# Designing a nanobody against an Anaeromyxobacter thioredoxin family protein

The target is a thioredoxin family protein from an unclassified Anaeromyxobacter.

Target sequence: LPALGALAAAPAPTASGPALVELVSRSCPICRSMEPVVAEAERGCPGAHVRRRLVEEPEGAALARRHAVRGVPTFLVLDGAGRELRRLVGAQPVDALTDALQLATGRICDARPVKGREPARGG

Starting nanobody, numbered sequentially: QVQLVESGGGLVQAGGSLRLSCAASGFTFRNYNTHWYRQAPGKEREWVAAILRSGGVTHYADSVKGRFTISRDNAKNTVYLQMNSLKPEDTAVYYCNVNVRVGPGRRESYWGQGTQVTVSA

In silico complex, binder last:
Amino acid sequence: LPALGALAAAPAPTASGPALVELVSRSCPICRSMEPVVAEAERGCPGAHVRRRLVEEPEGAALARRHAVRGVPTFLVLDGAGRELRRLVGAQPVDALTDALQLATGRICDARPVKGREPARGG
Amino acid sequence: QVQLVESGGGLVQAGGSLRLSCAASGFTFRNYNTHWYRQAPGKEREWVAAILRSGGVTHYADSVKGRFTISRDNAKNTVYLQMNSLKPEDTAVYYCNVNVRVGPGRRESYWGQGTQVTVSA
């Protein structure tokens, strides 16, 4: 039997969909203080991630130039074409990052399937 | 104490409409996304719709898109579910849900007692 290769599902697309990008620098205490806040926002939105890019590295530098970013940390919400939808400058609370992740990904971060059992009733 | 109280359920013929309400108290309502879920007898509870705390972004399960509309009134601490073109498979207890921050990195889910919707053929 000739191998009719299943036409495999298309190769995994290059993932360039909407994103939340954090521009940081190596010598940035505020950027470091944001690490746990970003981690909390990501935990609250499973499957969504903040892309961190150093402005000292080629991609971060290019993004900083393209978007005229003048300070770090700066969070950019980008669409699939790389167009800026929203910007957050400086330190941010977790709720602002969660809102940005929802905008970037189209998710409702705290909507979850409830399995198996009725939830425990309060009181 | 967080309280959610659903109302507006009832018996309706297929093709009919109902509007559910969920009155919220005991937390700062406008700071939280609000969800509707439903649970048919013998089935797992399933997510139906959500509205972001800003009120401008809504999402729906595929099974209800185009028929159901979620909305909120922050002044009344109330979220609504307008249900049109109802089908027998929409028969379920409908619950509203909020996930309230109770500490750093910690959220607790709160649910109302639910309101029964029964759609007859």

All structures and outcomes here are model predictions, untested by experiment.

## CDR3 and its acidic partners

The first design combines p.Asn99His and p.Arg101Leu. The binder's Asn99 hydrogen-bonds to the target's Asp110, while Arg101 forms a salt bridge with the target's Glu40 and rests on its Val94. Under these substitutions, predicted affinity moves downward. The variant cannot be placed reliably, but leucine cannot form a salt bridge, which may contribute. The starting sequence remains the working design.

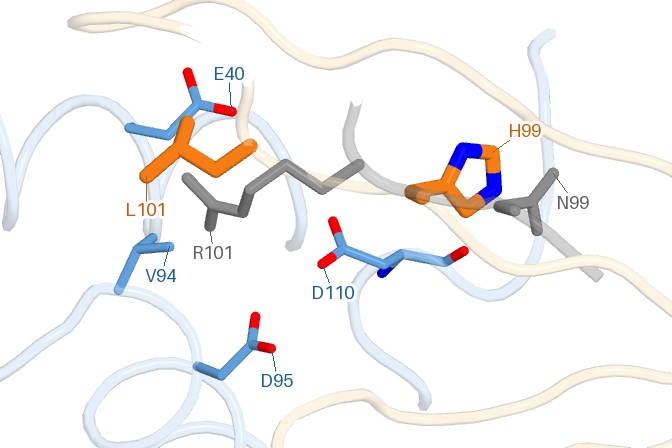
p.Asn99His and p.Arg101Leu near the target's Glu40, Val94 and Asp110, with old side chains gray, new ones orange and target residues blue. Here and below, any dashes link polar atoms that lie close in one sampled model; the description keeps to bonds found in a majority of the models.

Next come p.Gly105Asn and p.Arg107Leu. The backbone of the binder's Gly105 hydrogen-bonds to the target's Glu40, and the binder's Arg107 pairs with the target's Asp95. The computed verdict is destabilizing for binding, with no dependable pose. Losing a charge pair or glycine's flexibility could be responsible, and neither substitution is kept.

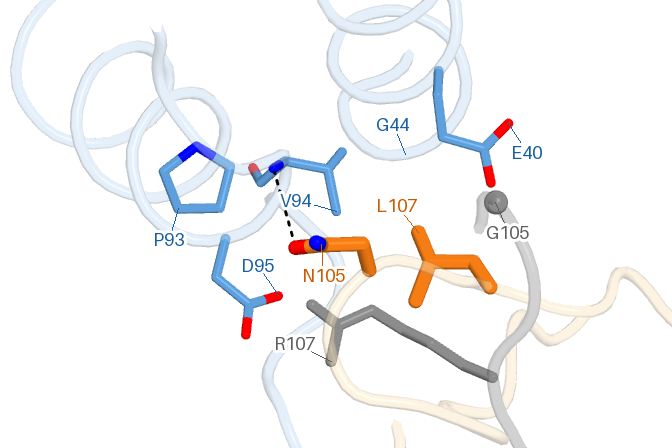
p.Arg107Leu and p.Gly105Asn with the target's Glu40, Val94 and Asp95.

## CDR1 and CDR2 against the helix and loop

The substitutions p.Asn33His and p.Ala50Glu replace a hydrogen-bond partner of the target's Gln102 and Asp110, and a small side chain against its Ile108. Afterward, predicted affinity is much lower, and the binding geometry is uncertain. Glutamate probably suits the hydrophobic isoleucine poorly, though the histidine may also matter.

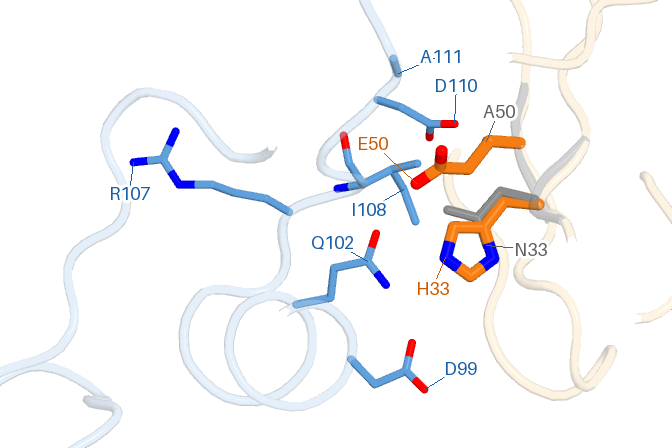
p.Asn33His and p.Ala50Glu overlaid on the earlier pose, near the target's Gln102, Ile108 and Asp110.

The next design pairs p.Arg53Gly with p.Ser54Arg. The binder's Arg53 lies against the target's Asp95 and forms a salt bridge with its Asp99, while Ser54 has no lasting contact. This variant is predicted to bind more strongly than the working design, and replaces it.

The pose shifts. Gly53 only grazes the target's Asp99, but the backbone of Arg54 hydrogen-bonds to it. The binder's Asn33 gains packing against the target's Asp110, and Ala50 loses its contact with the target's Ile108. Removing bulk may let the CDR2 backbone approach the helix, although the two substitutions cannot be credited separately.

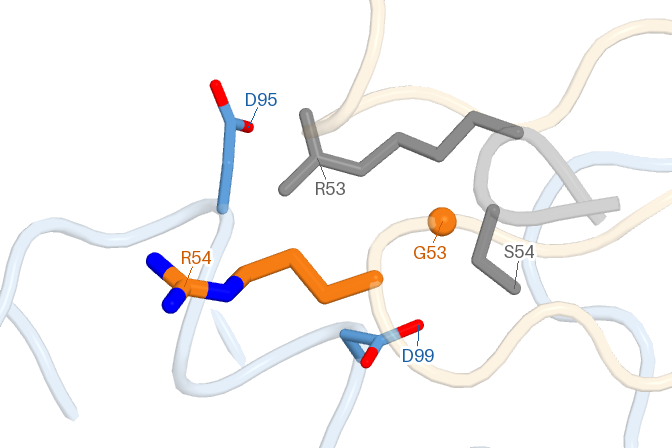
p.Arg53Gly and p.Ser54Arg beside the target's Asp95 and Asp99.

## Around the target's Asp110 and Asp95

With p.Asn99Asp and p.Gly103Ala, the changes fall on a hydrogen-bond partner of the target's Asp110 and a glycine that brushes its Glu40. Modelled affinity moves sharply downward, and no trustworthy pose emerges. The new aspartate would face another negative charge, so repulsion is plausible, though the alanine's share is unknown.

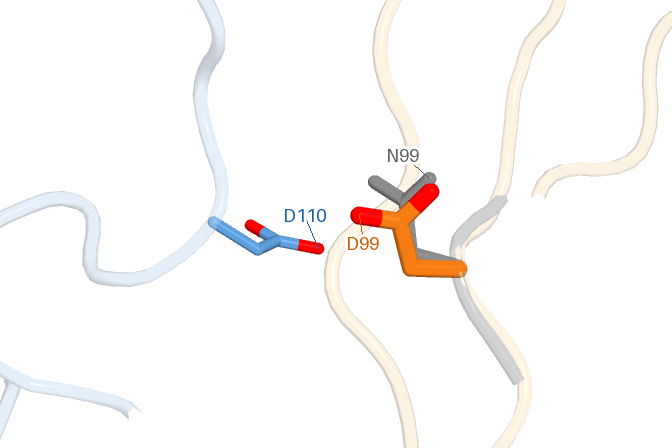
p.Asn99Asp overlaid on the earlier pose, with the target's Asp110.

On its own, p.His35Phe replaces a histidine that hydrogen-bonds to the target's Asp110 and packs against both it and the neighboring Ala111. The prediction is strongly destabilizing for binding, with the complex left unresolved. Phenylalanine keeps a flat ring but cannot donate a hydrogen bond, suggesting that the aspartate needs a polar partner here.

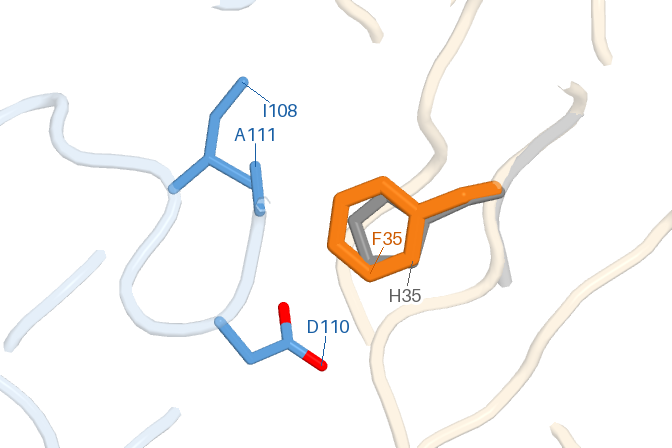
p.His35Phe overlaid on the earlier pose, near the target's Ile108, Asp110 and Ala111.

Now p.Tyr32Phe and p.Gly53Leu alter a tyrosine lying against the target's Asp95 and the glycine skimming its Asp99. After these substitutions, expected affinity is far lower, and the model cannot settle on an arrangement. Leucine may crowd CDR2 away from the helix, but the missing tyrosine hydroxyl could also count.

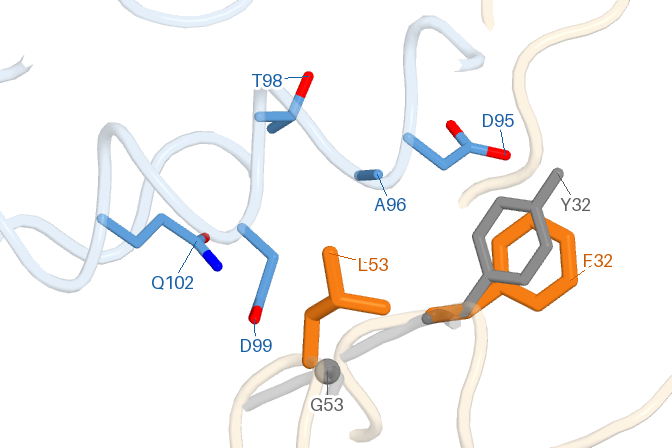
p.Gly53Leu and p.Tyr32Phe overlaid on the earlier pose, near the target's Asp95, Asp99 and Gln102.

The pair p.His35Pro and p.Arg101Lys changes the binder's hydrogen-bond partner for the target's Asp110 and its salt-bridge partner for the target's Glu40. The variant is predicted to bind much less strongly than the working design and has no convincing pose. Lysine preserves the charge, whereas proline removes a donor and may distort the strand, making it the likelier, though unproven, cause.

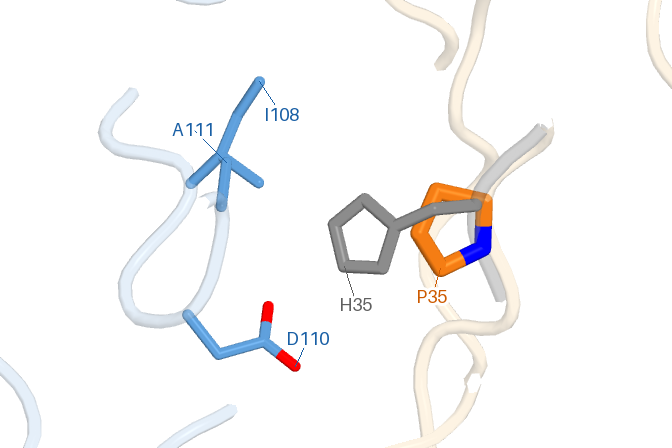
p.His35Pro overlaid on the earlier pose, beside the target's Ile108, Asp110 and Ala111.

The single substitution p.Asn31Leu changes a CDR1 residue that makes only glancing contact with the target's Asp95. Under it, predicted affinity moves upward, and this becomes the working design.

Leu31 packs against the target's Asp95, and the pose shifts. The binder's Asn33 and Ala50 pick up the target's Ile108 as Trp47 lets go of it, and Leu52 gains contact with the target's Asp99. Even an acidic residue offers carbon surface, and leucine probably covers it better than asparagine does.

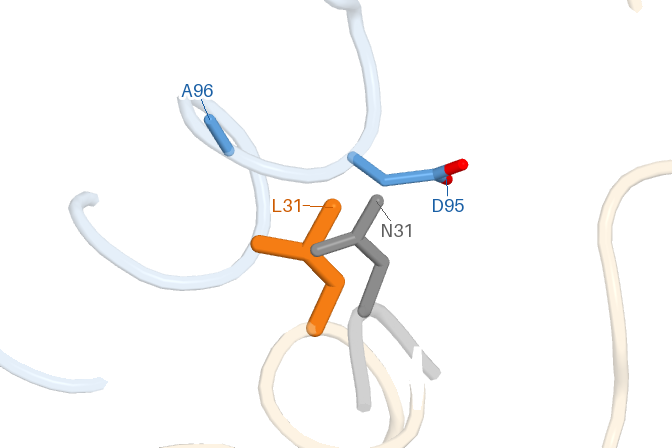
p.Asn31Leu with the target's Asp95 and Ala96.

The following design combines p.His35Phe with p.Pro104Val. The binder's His35 still hydrogen-bonds to the target's Asp110, and Pro104 is at the fringe of the target's Glu40. The computed verdict is heavily destabilizing for binding, without a credible pose. Phenylalanine's earlier result could account for this, leaving valine's effect unknown.

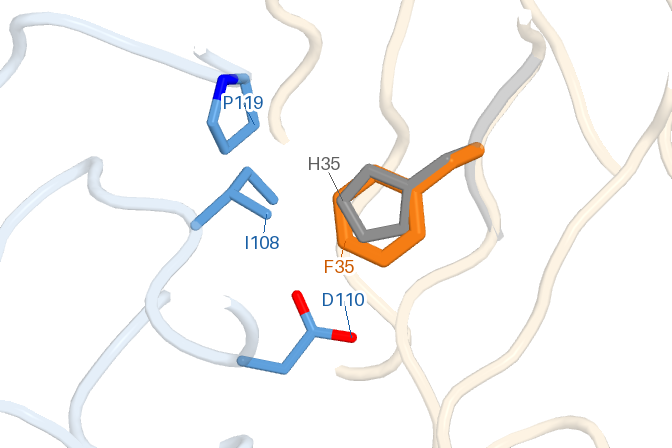
p.His35Phe overlaid on the earlier pose, with the target's Ile108, Asp110 and Pro119.

## CDR2 and the flanking contacts

Next are p.Tyr32Leu and p.Arg54Glu. The binder's Tyr32 now hydrogen-bonds to the target's Asp95. Arg54 packs against the target's Asp99, bonds to it through the backbone, and also touches the like-charged target residue Arg86. After the change, predicted affinity is much lower, and placement is unreliable. Glutamate might complement that arginine, but repulsion from the aspartate could outweigh this, and the tyrosine's hydrogen bond is also gone.

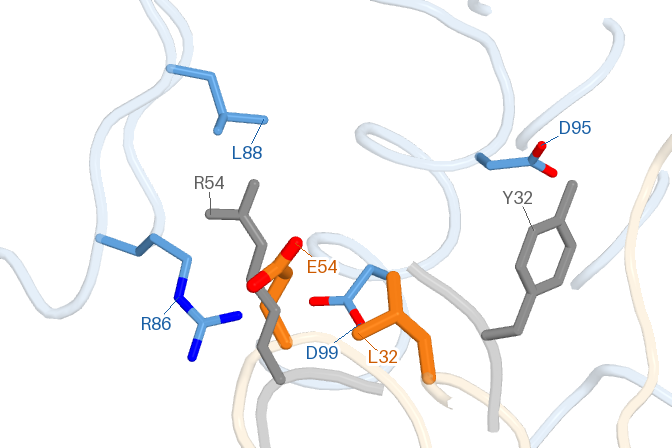
p.Arg54Glu and p.Tyr32Leu overlaid on the earlier pose, near the target's Arg86, Asp95 and Asp99.

Another design carries p.Val57Asp and p.Arg101Ser. The binder's Val57 nestles against the target's Leu103, Gly106 and Ile108, while Arg101 pairs with the target's Glu40 and touches its Val94 and Asp95. The variant is expected to bind far less strongly than the working design, and its orientation is unclear. Putting a charge on a hydrophobic patch and removing a salt bridge could both be costly.

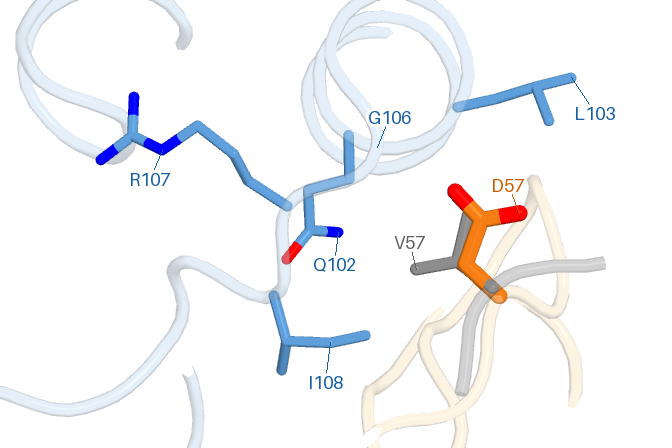
p.Val57Asp overlaid on the earlier pose, by the target's Leu103, Gly106 and Ile108.

With p.Tyr32Asn and p.Leu52Ala, both side chains shrink. The binder's Tyr32 packs and hydrogen-bonds with the target's Asp95, and Leu52 lies across the target's Asp99, Gln102, Leu103 and Ile108. Predicted affinity moves sharply upward, and both substitutions join the working design.

Each new side chain only brushes the target, and the binder's Arg101 loses contact with the target's Asp95. However, the Gly53 backbone now hydrogen-bonds to the target's Asp99, and Val57 reaches the target's Arg107. Less bulk may let CDR2 seat more closely, but these contacts do not fully explain so large a gain, and neither substitution is tested alone.

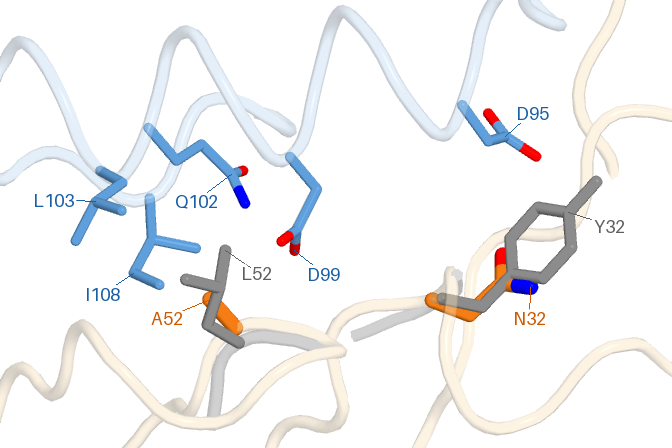
p.Leu52Ala and p.Tyr32Asn with the target's Asp95, Asp99, Gln102 and Ile108.

By itself, p.Arg101Met replaces the arginine that pairs with the target's Glu40 and rests on its Val94. The modelled verdict is destabilizing for binding. Methionine keeps the valine contact but loses the salt bridge, which suggests that the charge matters beyond the packing.

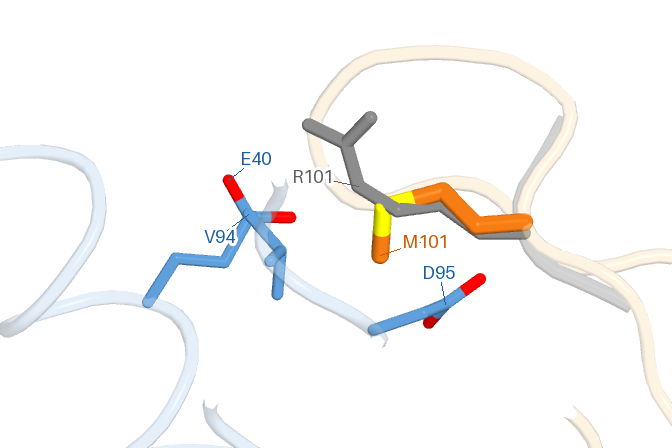
p.Arg101Met near the target's Glu40, Val94 and Asp95.

The substitutions p.His35Lys and p.Ile51Tyr change the histidine bonded to the target's Asp110 and an isoleucine just within reach of its Ile108. After them, predicted affinity is far lower, and no pose is well supported. Lysine could pair with aspartate, so histidine's shape may matter alongside its polarity, or the bulky tyrosine may disturb CDR2.

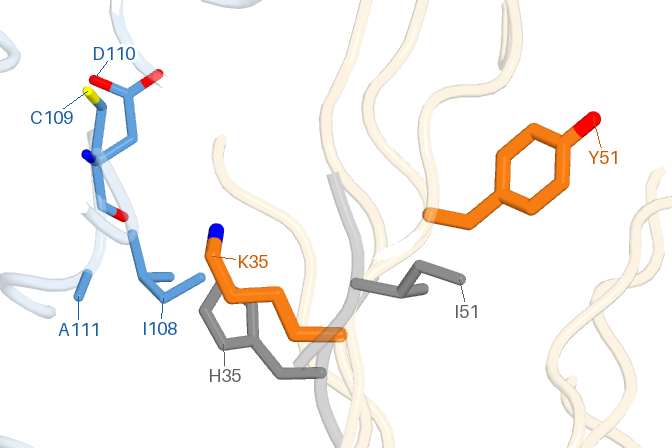
p.His35Lys and p.Ile51Tyr near the target's Ile108, Asp110 and Ala111.

## What this target wants

The best design carries p.Asn31Leu, p.Tyr32Asn, p.Leu52Ala, p.Arg53Gly and p.Ser54Arg. It is predicted to bind far better than the starting nanobody, with a confidently modelled interface.

Final sequence: QVQLVESGGGLVQAGGSLRLSCAASGFTFRLNNTHWYRQAPGKEREWVAAIAGRGGVTHYADSVKGRFTISRDNAKNTVYLQMNSLKPEDTAVYYCNVNVRVGPGRRESYWGQGTQVTVSA

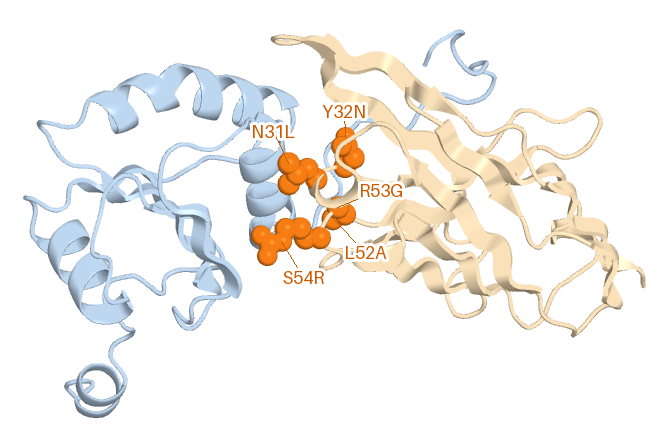
The final complex, with the target pale blue, the binder pale orange and side chains that differ from the start as orange spheres.

The predictions favor neutral hydrogen-bond donors around the target's Asp110, supplied by the binder's Asn33, His35 and Asn99. They also favor the binder's Arg101 and Arg107 opposite the target's Glu40 and Asp95, respectively. The evidence is most direct for His35 and Arg101, each substituted alone.

Nonpolar side chains appear to suit the binder's Ala50 and Val57 positions against the target's Ile108, and Leu31 against the target's Asp95 and Ala96. The favored combination also has small residues at binder positions 32, 52 and 53, with the backbones of Gly53 and Arg54 bonding to the target's Asp99.

The predictions argue against replacing His35 or removing Arg101's charge. More tentatively, since the evidence comes from paired substitutions, they discourage bulk at binder position 53 and acidic residues facing the target's aspartates or its Ile108 patch.